Side-chain substitutions in a nanobody against a dehydratase

The starting design is a 126-residue nanobody (VHH) that finds no well-defined seat on its target, a dehydratase from the Terrabacteria group. All structures here are predicted, and every verdict on binding is computed from them rather than measured.

Target sequence: MFFEDFEVGQVFTSQGRTITETDVVLFAGWSWDTNPPHTDAESMRDSRFGGRIAHGMLGISVAMGLASRLGVFEDSSIALLGIDEWRFTAPIRIGDTVRCRVEIVGARATSRGDAGILDRRFELRNQHDEVVQEGRIGLMVSRRPAD

Starting design: QVQLVETGGGLVQPGGSLRLSCTASGFTFKYYVMNWVRQAPGKGLEWLSGINFNGGYTYYADSVKGRFTISRDNAKNTLYLQMNSLQPDDTAVYFCAKDLAVVNYDDNFTPRLSYWGQGTQVTVSS

Structure prediction before any mutation:
Amino acid sequence: MFFEDFEVGQVFTSQGRTITETDVVLFAGWSWDTNPPHTDAESMRDSRFGGRIAHGMLGISVAMGLASRLGVFEDSSIALLGIDEWRFTAPIRIGDTVRCRVEIVGARATSRGDAGILDRRFELRNQHDEVVQEGRIGLMVSRRPAD
Amino acid sequence: QVQLVETGGGLVQPGGSLRLSCTASGFTFKYYVMNWVRQAPGKGLEWLSGINFNGGYTYYADSVKGRFTISRDNAKNTLYLQMNSLQPDDTAVYFCAKDLAVVNYDDNFTPRLSYWGQGTQVTVSS
């Protein structure tokens, strides 16, 4: 989809993705965020979370991946503009399945008129339809190519 | 201007079959979830079926599951409903409807209808 195809109020709902122990271990390894909430199963068993939890930043990364798999942004995407008002509202536990919901809440042409800017509201939801993360991610998209 | 034109209604005997068509114009049909809904005499709108933009996911109300089949031809801007094993309580005006959803991979689909056509009458009577 190109800029002209997007309109305010459009909603996109991704496939589900199960968050595995491997996902959390790999994220800790390459990010160097080895804090005990993500790595120490024994200490987390008795915690308020009842087990290890995924990194908040893993959740954002997964939300972006699920949005990419929608297949509607990839042909026109120019630049990710920012992440705004992102909130971590519930933990992601190993074994949880998450989906990403994206809503177009704003669309405007650039001042040069050669591209468009989408204001997108993201919700990452678990298998109980509980919002675990939410925020806004702006995207610059191209206009439809002239023939 | 969004236009949805339903055709293929008519009179059919119980146990019979009909195929409804809906021709779309005024929007990029291939990007939208499309639905079929019906309104029986003296009743409200009943959602029957929905289909994702590429036909990869289909959704059915329990009342029509196994009897009705939704499909689409994006090259022809046309939505279809194959109705089999029709019964008298299937008598209604059938509407083609555009959804607010563009892509939906959730199997717990809730339709958010934004526009619908004039409808086509289906009458099931012996």
């Amino acid at each position: 989809m190109f800029f002209e195809d997007f309109e305010v109020g459009q909603v996109f709902t991704s496939q589900g993705r199960t968050i595995t122990e491997t996902d959390v271990v790999l994220f800790a390894g390459w990010s160097w965020d080895t804090n005990p909430p993500h790595t120490d199963a024994e200490s987390m068993r008795d915690s308020r979370f009842g087990g290890r939890i995924a990194h908040g930043m893993l959740g954002i990364s997964v939300a972006m991946g699920l949005a990419s798999r929608l297949g509607v942004f990839e042909d026109s995407s120019i630049a990710l503009l920012g992440i705004d008002e992102w909130r971590f509202t519930a933990p992601i536990r190993i074994g949880d399945t998450v989906r990403c919901r994206v809503e177009i809440v704003g669309a405007r042409a650039t001042s040069r008129g050669d591209a468009g800017i989408l204001d997108r509201r993201f919700e990452l939801r678990n298998q109980h339809d509980e919002v675990v993360q939410e925020g806004r991610i702006g995207l610059m998209v191209s206009r439809r190519p002239a023939d | 201007q969004v236009q949805l034109v339903e055709t293929g209604g008519g009179l059919v005997q119980p146990g019979g079959s009909l195929r409804l068509s809906c021709t779309a114009s005024g929007f990029t049909f291939k990007y939208y979830v499309m639905n079929w809904v019906r309104q029986a005499p003296g009743k409200g709108l009943e959602w029957l079926s929905g289909i994702n933009f590429n036909g990869g996911y289909t959704y059915y109300a329990d009342s029509v599951k196994g009897r009705f089949t939704i499909s689409r031809d994006n090259a022809k801007n046309t939505l279809y409903l194959q109705m089999n094993s029709l019964q008298p309580d299937d008598t209604a005006v059938y509407f083609c409807a555009k959804d607010l959803a563009v892509v939906n991979y959730d199997d717990n689909f809730t339709p958010r209808l934004s526009y619908w056509g004039q409808g086509t009458q289906v009458t099931v009577s012996s």

Residues are numbered sequentially along each chain, not by an antibody convention. Each round makes one substitution in the incumbent, the best design so far.

1. V103L, placed in the starting design, shifts predicted binding unfavorably. Leucine lengthens this hydrophobic side chain in the binder's CDR3 loop by one carbon. Neither version docks reliably, so no contact can be blamed, and valine stays.

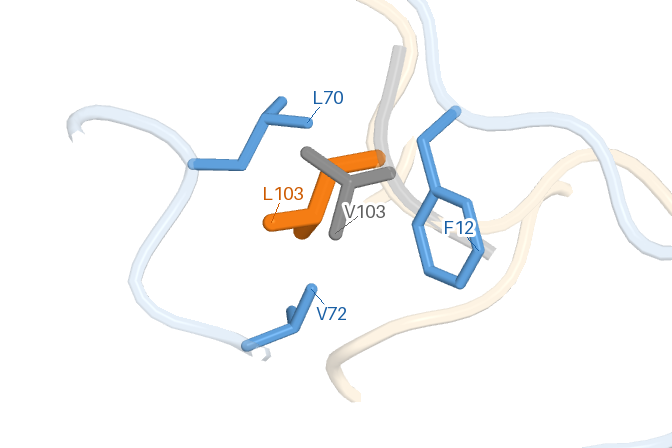
V103L is shown with the old side chain in gray, the new one in orange, and target residues Phe12, Leu70 and Val72 in blue. These views use one predicted model apiece and draw its polar contacts as dashes; the discussion ignores those that don't recur across predictions.

2. Y105L destabilizes the modelled complex. The substitution trades an aromatic ring and its hydroxyl in CDR3 for a smaller aliphatic group. With the binder's placement uncertain before and after, the cause remains open, and tyrosine is kept.

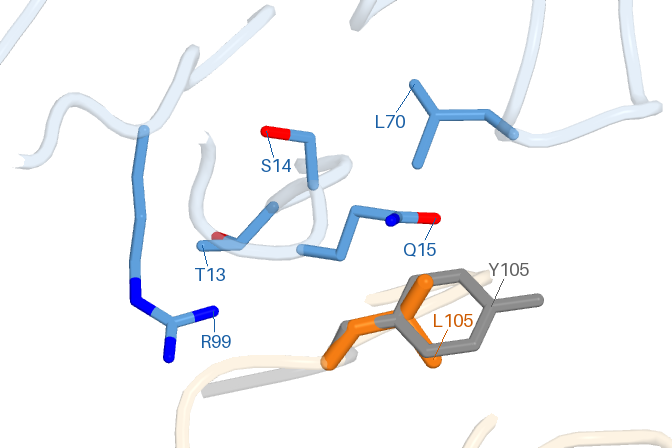
Y105L is shown with target residues Thr13, Ser14, Gln15, Leu70 and Arg99.

3. For Y32W, the computed verdict is destabilizing. Tryptophan keeps this CDR1 position aromatic, but adds bulk and removes the hydroxyl. Neither design settles on the target well enough to show which difference matters, and the incumbent stands.

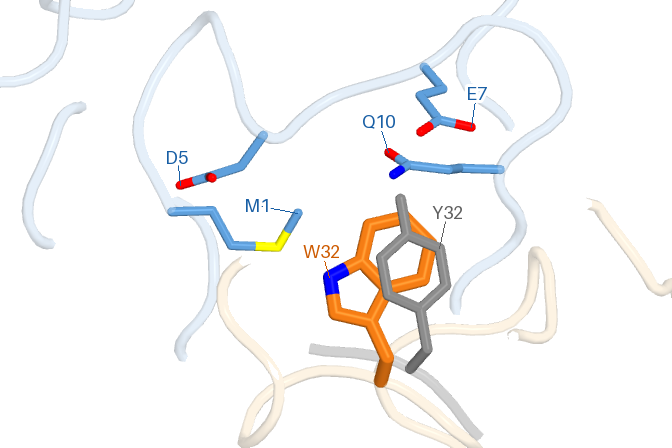
Y32W appears beside target residues Met1, Asp5, Glu7 and Gln10.

4. Relative to the incumbent, V102S makes the nanobody a poorer predicted binder. A branched hydrophobic side chain in CDR3 becomes small and polar. Lost nonpolar surface may be the cost, although there is no dependable pose to confirm it. Valine is retained.

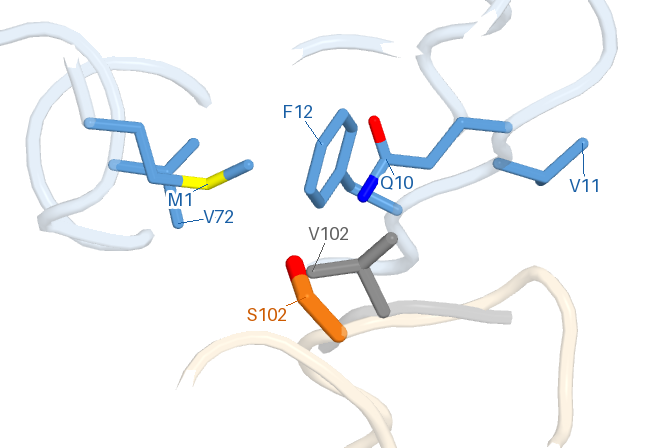
V102S is drawn with target residues Met1, Gln10, Val11, Phe12 and Val72.

5. The binder is changed by R112H, and predicted binding is impaired. Histidine is shorter than the CDR3 arginine it replaces and is mostly uncharged at neutral pH. The docking remains too uncertain to explain the result, and the starting design is still the incumbent.

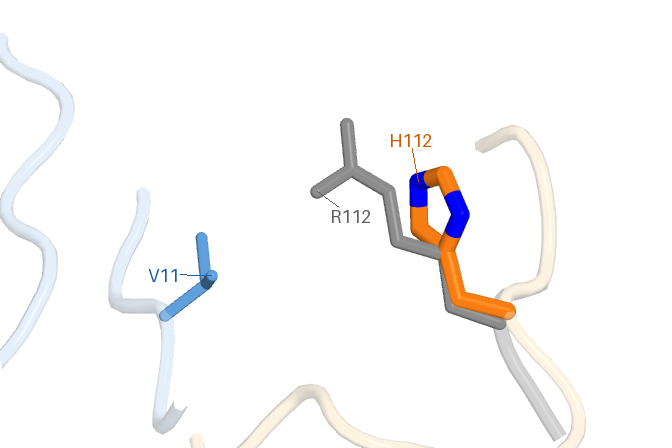
R112H is shown with target residue Val11.

6. T28P is expected to improve binding greatly. The binder now takes up a defined position, with Pro28 of CDR1 resting against Asp5 in a target helix and CDR3 running along the target strand from Gly9 to Thr13. Proline restricts its own backbone, so it may hold CDR1 in a shape that suits this surface; the contact with Asp5 alone seems too modest for so large a gain. This variant becomes the incumbent.

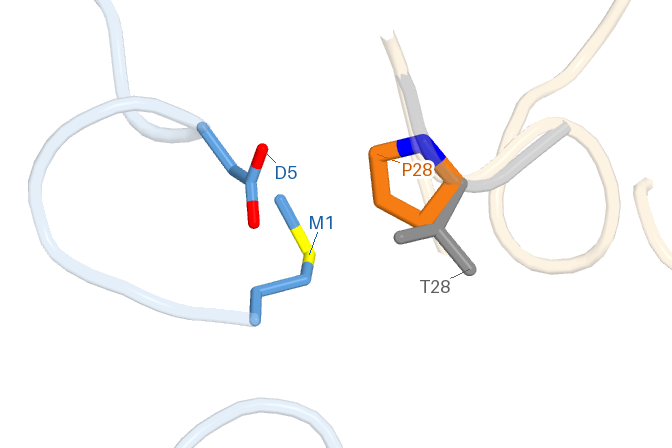
T28P is shown with target residues Met1 and Asp5, with the old binder laid onto the new pose.

7. N104L, placed in the incumbent, shifts predicted binding sharply for the worse. Asn104 of CDR3 only grazes target Thr13, yet with leucine the binder loses its defined placement. So light a contact does not explain the loss. Asparagine may support the loop's conformation, and it stays.

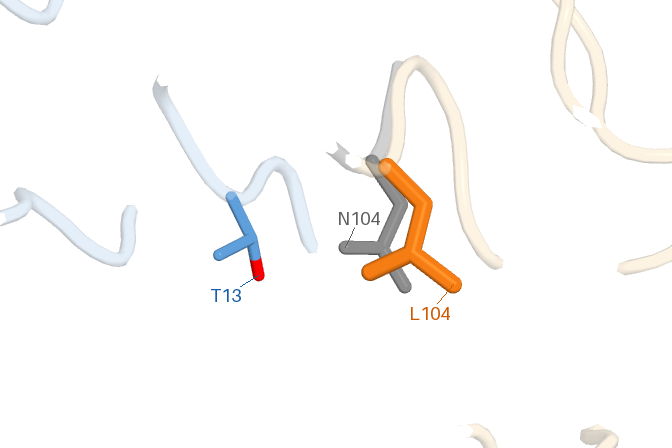
N104L appears beside target residue Thr13.

8. V102L strongly destabilizes the modelled complex. Like valine, leucine lies against target Met1, Gln10 and Phe12 and keeps a main-chain hydrogen bond with Val11. The losses appear elsewhere: binder Tyr32 no longer packs against target Met1, binder Leu100 leaves target Glu7, and binder Arg112 loses its hydrogen bond to target Gly9. The larger side chain probably wedges the neighboring surfaces apart. Together with round 4, this suggests a site fitted to valine, which is kept.

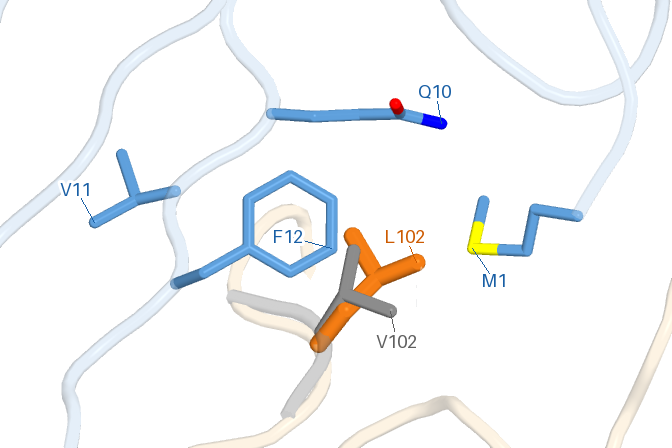
V102L is drawn with target residues Met1, Gln10, Val11 and Phe12.

9. For V103N, the computed verdict is strongly destabilizing. Binder Val103 nestles against target Leu70 and Val72 while its backbone hydrogen-bonds to that of Thr13. With asparagine, no reliable pose remains. A polar amide presumably suits this hydrophobic patch poorly, and the leucine result in round 1 hints that shape matters too. The incumbent stands.

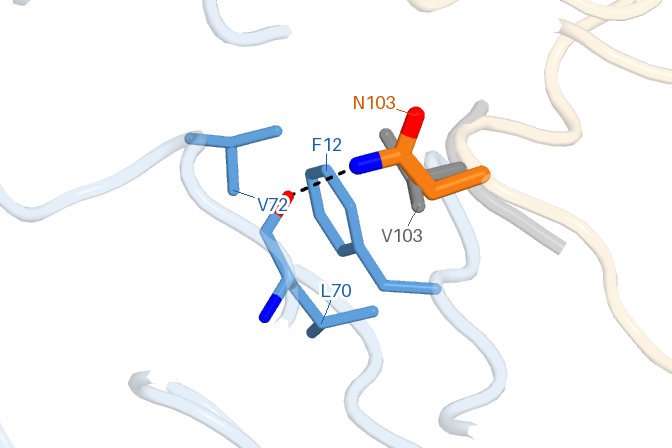
V103N is shown with target residues Phe12, Leu70 and Val72.

10. Relative to the incumbent, L100S makes the nanobody a far poorer predicted binder. Leu100 of CDR3 lies across target Glu7, Gly9 and Gln10 and forms a main-chain hydrogen bond with Val11. The serine variant has no settled placement. Even polar residues offer nonpolar carbon surface, and serine is probably too small to cover it, so leucine stays.

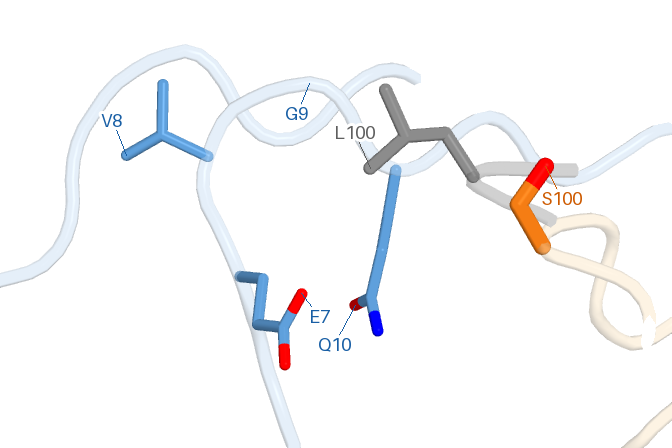
L100S appears with target residues Glu7, Val8, Gly9 and Gln10.

11. The binder is changed by R112D, and what follows is weaker predicted binding. Binder Arg112 donates a hydrogen bond to the backbone of target Gly9, but also sits near the like-charged target Arg101. Aspartate removes that repulsion, yet makes no lasting contact with the target. Arginine's reach and hydrogen bond apparently outweigh the charge penalty, a reading that also fits histidine in round 5. Arginine is retained.

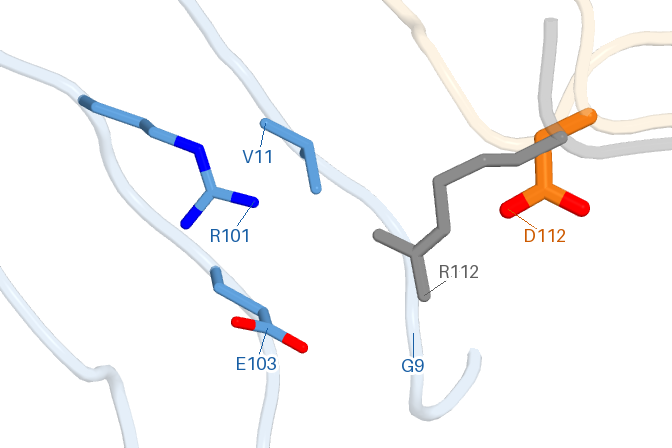
R112D is drawn with target residues Gly9, Val11, Arg101 and Glu103.

12. L100W is expected to compromise binding severely. Leucine's fit over target Glu7, Gly9 and Gln10 gives way to an uncertain pose. The indole ring is probably too bulky to let the binder's backbone approach target Val11. Since serine also fares badly, the position seems to favor a medium-sized side chain, and leucine is kept.

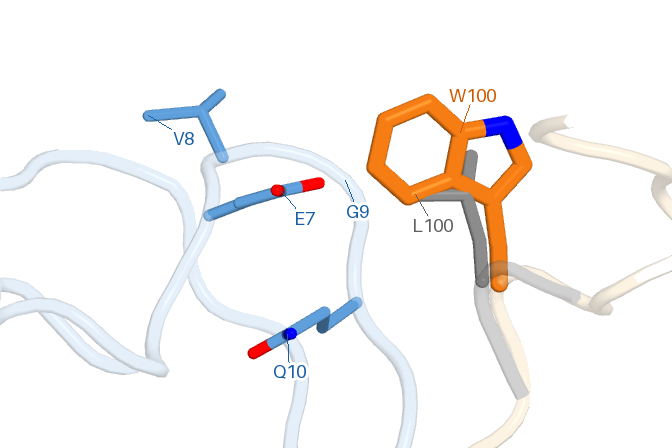
L100W is shown with target residues Glu7, Val8, Gly9 and Gln10.

13. S114G, placed in the incumbent, shifts predicted binding unfavorably. Ser114 of CDR3 brushes target Glu7, whereas glycine has no persistent contact. That faint interaction explains little, and glycine's extra backbone freedom may instead loosen the base of the loop. Serine stays.

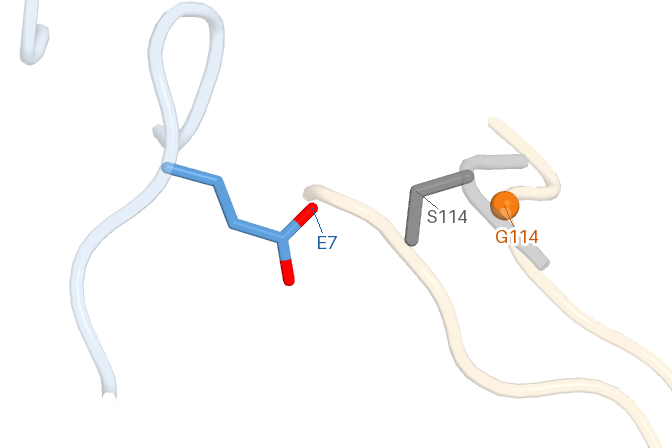
S114G appears beside target residue Glu7.

14. D106Q stabilizes the modelled complex. Asp106 of CDR3 rests against target Thr13, and glutamine keeps that contact while also reaching target Arg99. Binder Asn104 now sits more closely against Thr13, although a backbone hydrogen bond from binder Tyr105 to Arg99 is lost. The added packing of the longer, neutral side chain seems to be worth more than that bond or any attraction between aspartate and arginine. The substitution joins T28P in the incumbent.

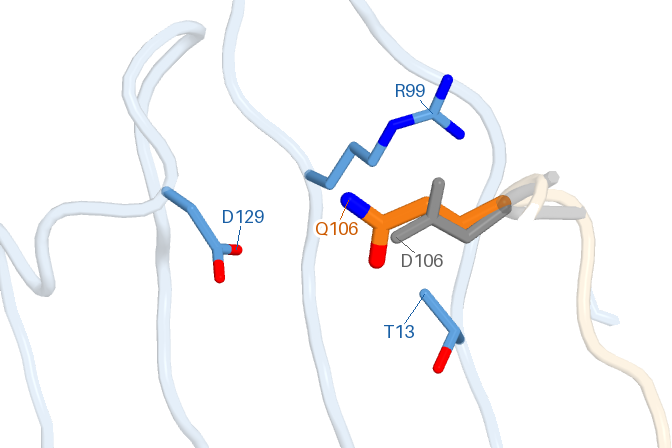
D106Q is drawn with target residues Thr13, Arg99 and Asp129.

15. For A101T, the computed verdict is stabilizing. Alanine and threonine at this CDR3 position both make only glancing contact with target Val11, so the contacts do not account for the gain. Beta-branched threonine favors an extended backbone and may steady its neighbors, binder Leu100 and Val102, along the target strand. The substitution is carried forward.

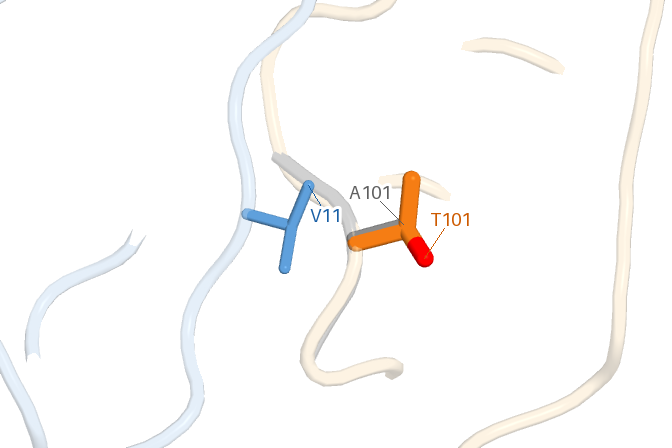
A101T is shown with target residue Val11.

16. Relative to the incumbent, Y31S makes the nanobody a poorer predicted binder. Tyr31 of CDR1 leans on target Met1 and Val72, while serine holds no steady contact. The broad ring probably covers nonpolar surface that a short polar side chain cannot reach, and tyrosine is kept.

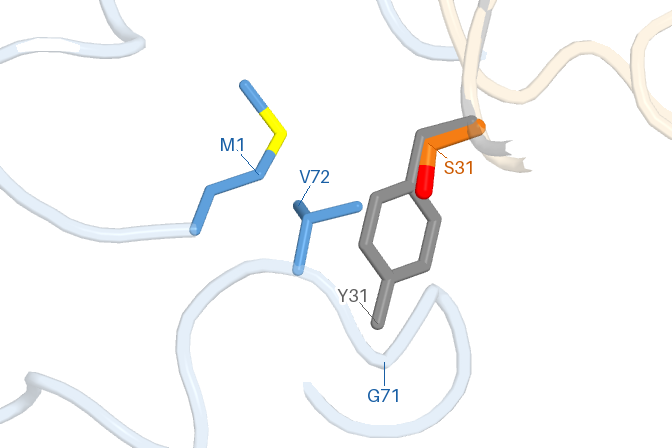
Y31S appears with target residues Met1, Gly71 and Val72.

The best design overall carries T28P, A101T and D106Q. It is predicted to bind far better than the starting design, and its interface is modelled with confidence.

Final design: QVQLVETGGGLVQPGGSLRLSCTASGFPFKYYVMNWVRQAPGKGLEWLSGINFNGGYTYYADSVKGRFTISRDNAKNTLYLQMNSLQPDDTAVYFCAKDLTVVNYQDNFTPRLSYWGQGTQVTVSS

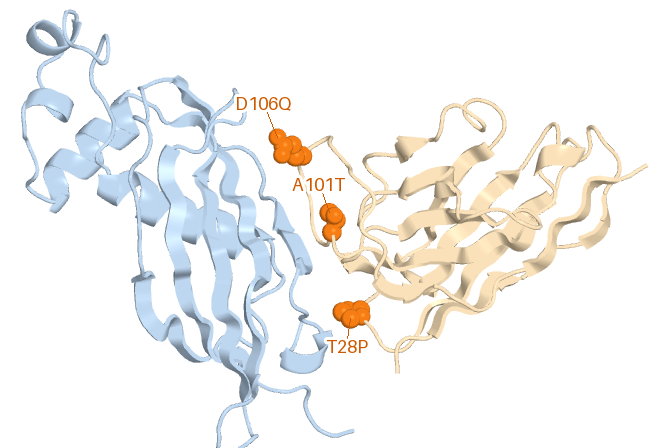
The whole final complex is shown with the target in pale blue, the binder in pale orange, and the side chains changed by T28P, A101T and D106Q as orange spheres.

The predictions favor a binder whose CDR3 pairs backbone to backbone with the target strand: binder Leu100 and Val102 with target Val11, and binder Val103 and Tyr105 with target Thr13. Along this stretch they favor a medium-sized aliphatic side chain at binder position 100, and compact hydrophobic ones at 102, against target Met1 and Phe12, and at 103, against target Leu70 and Val72. Threonine at 101 and asparagine at 104 are preferred, perhaps for loop shape. Around this core, binder Tyr105 covers target Ser14 and Gln15, and the long, neutral Gln106 reaches target Arg99. Binder Arg112 hydrogen-bonds to the backbone of target Gly9, and binder Lys98, which no round varies, forms a salt bridge with target Glu7.

In CDR1, the predictions favor proline at 28 beside target Asp5 and tyrosines at 31 and 32 against target Met1, with Tyr32 also hydrogen-bonding to target Gln10 and the backbone of Asp5. They disfavor extra bulk at binder positions 32, 100, 102 and 103, small polar replacements at 31, 100, 102 and 103, leucine at 104 or 105, shorter side chains at 112, and glycine at 114.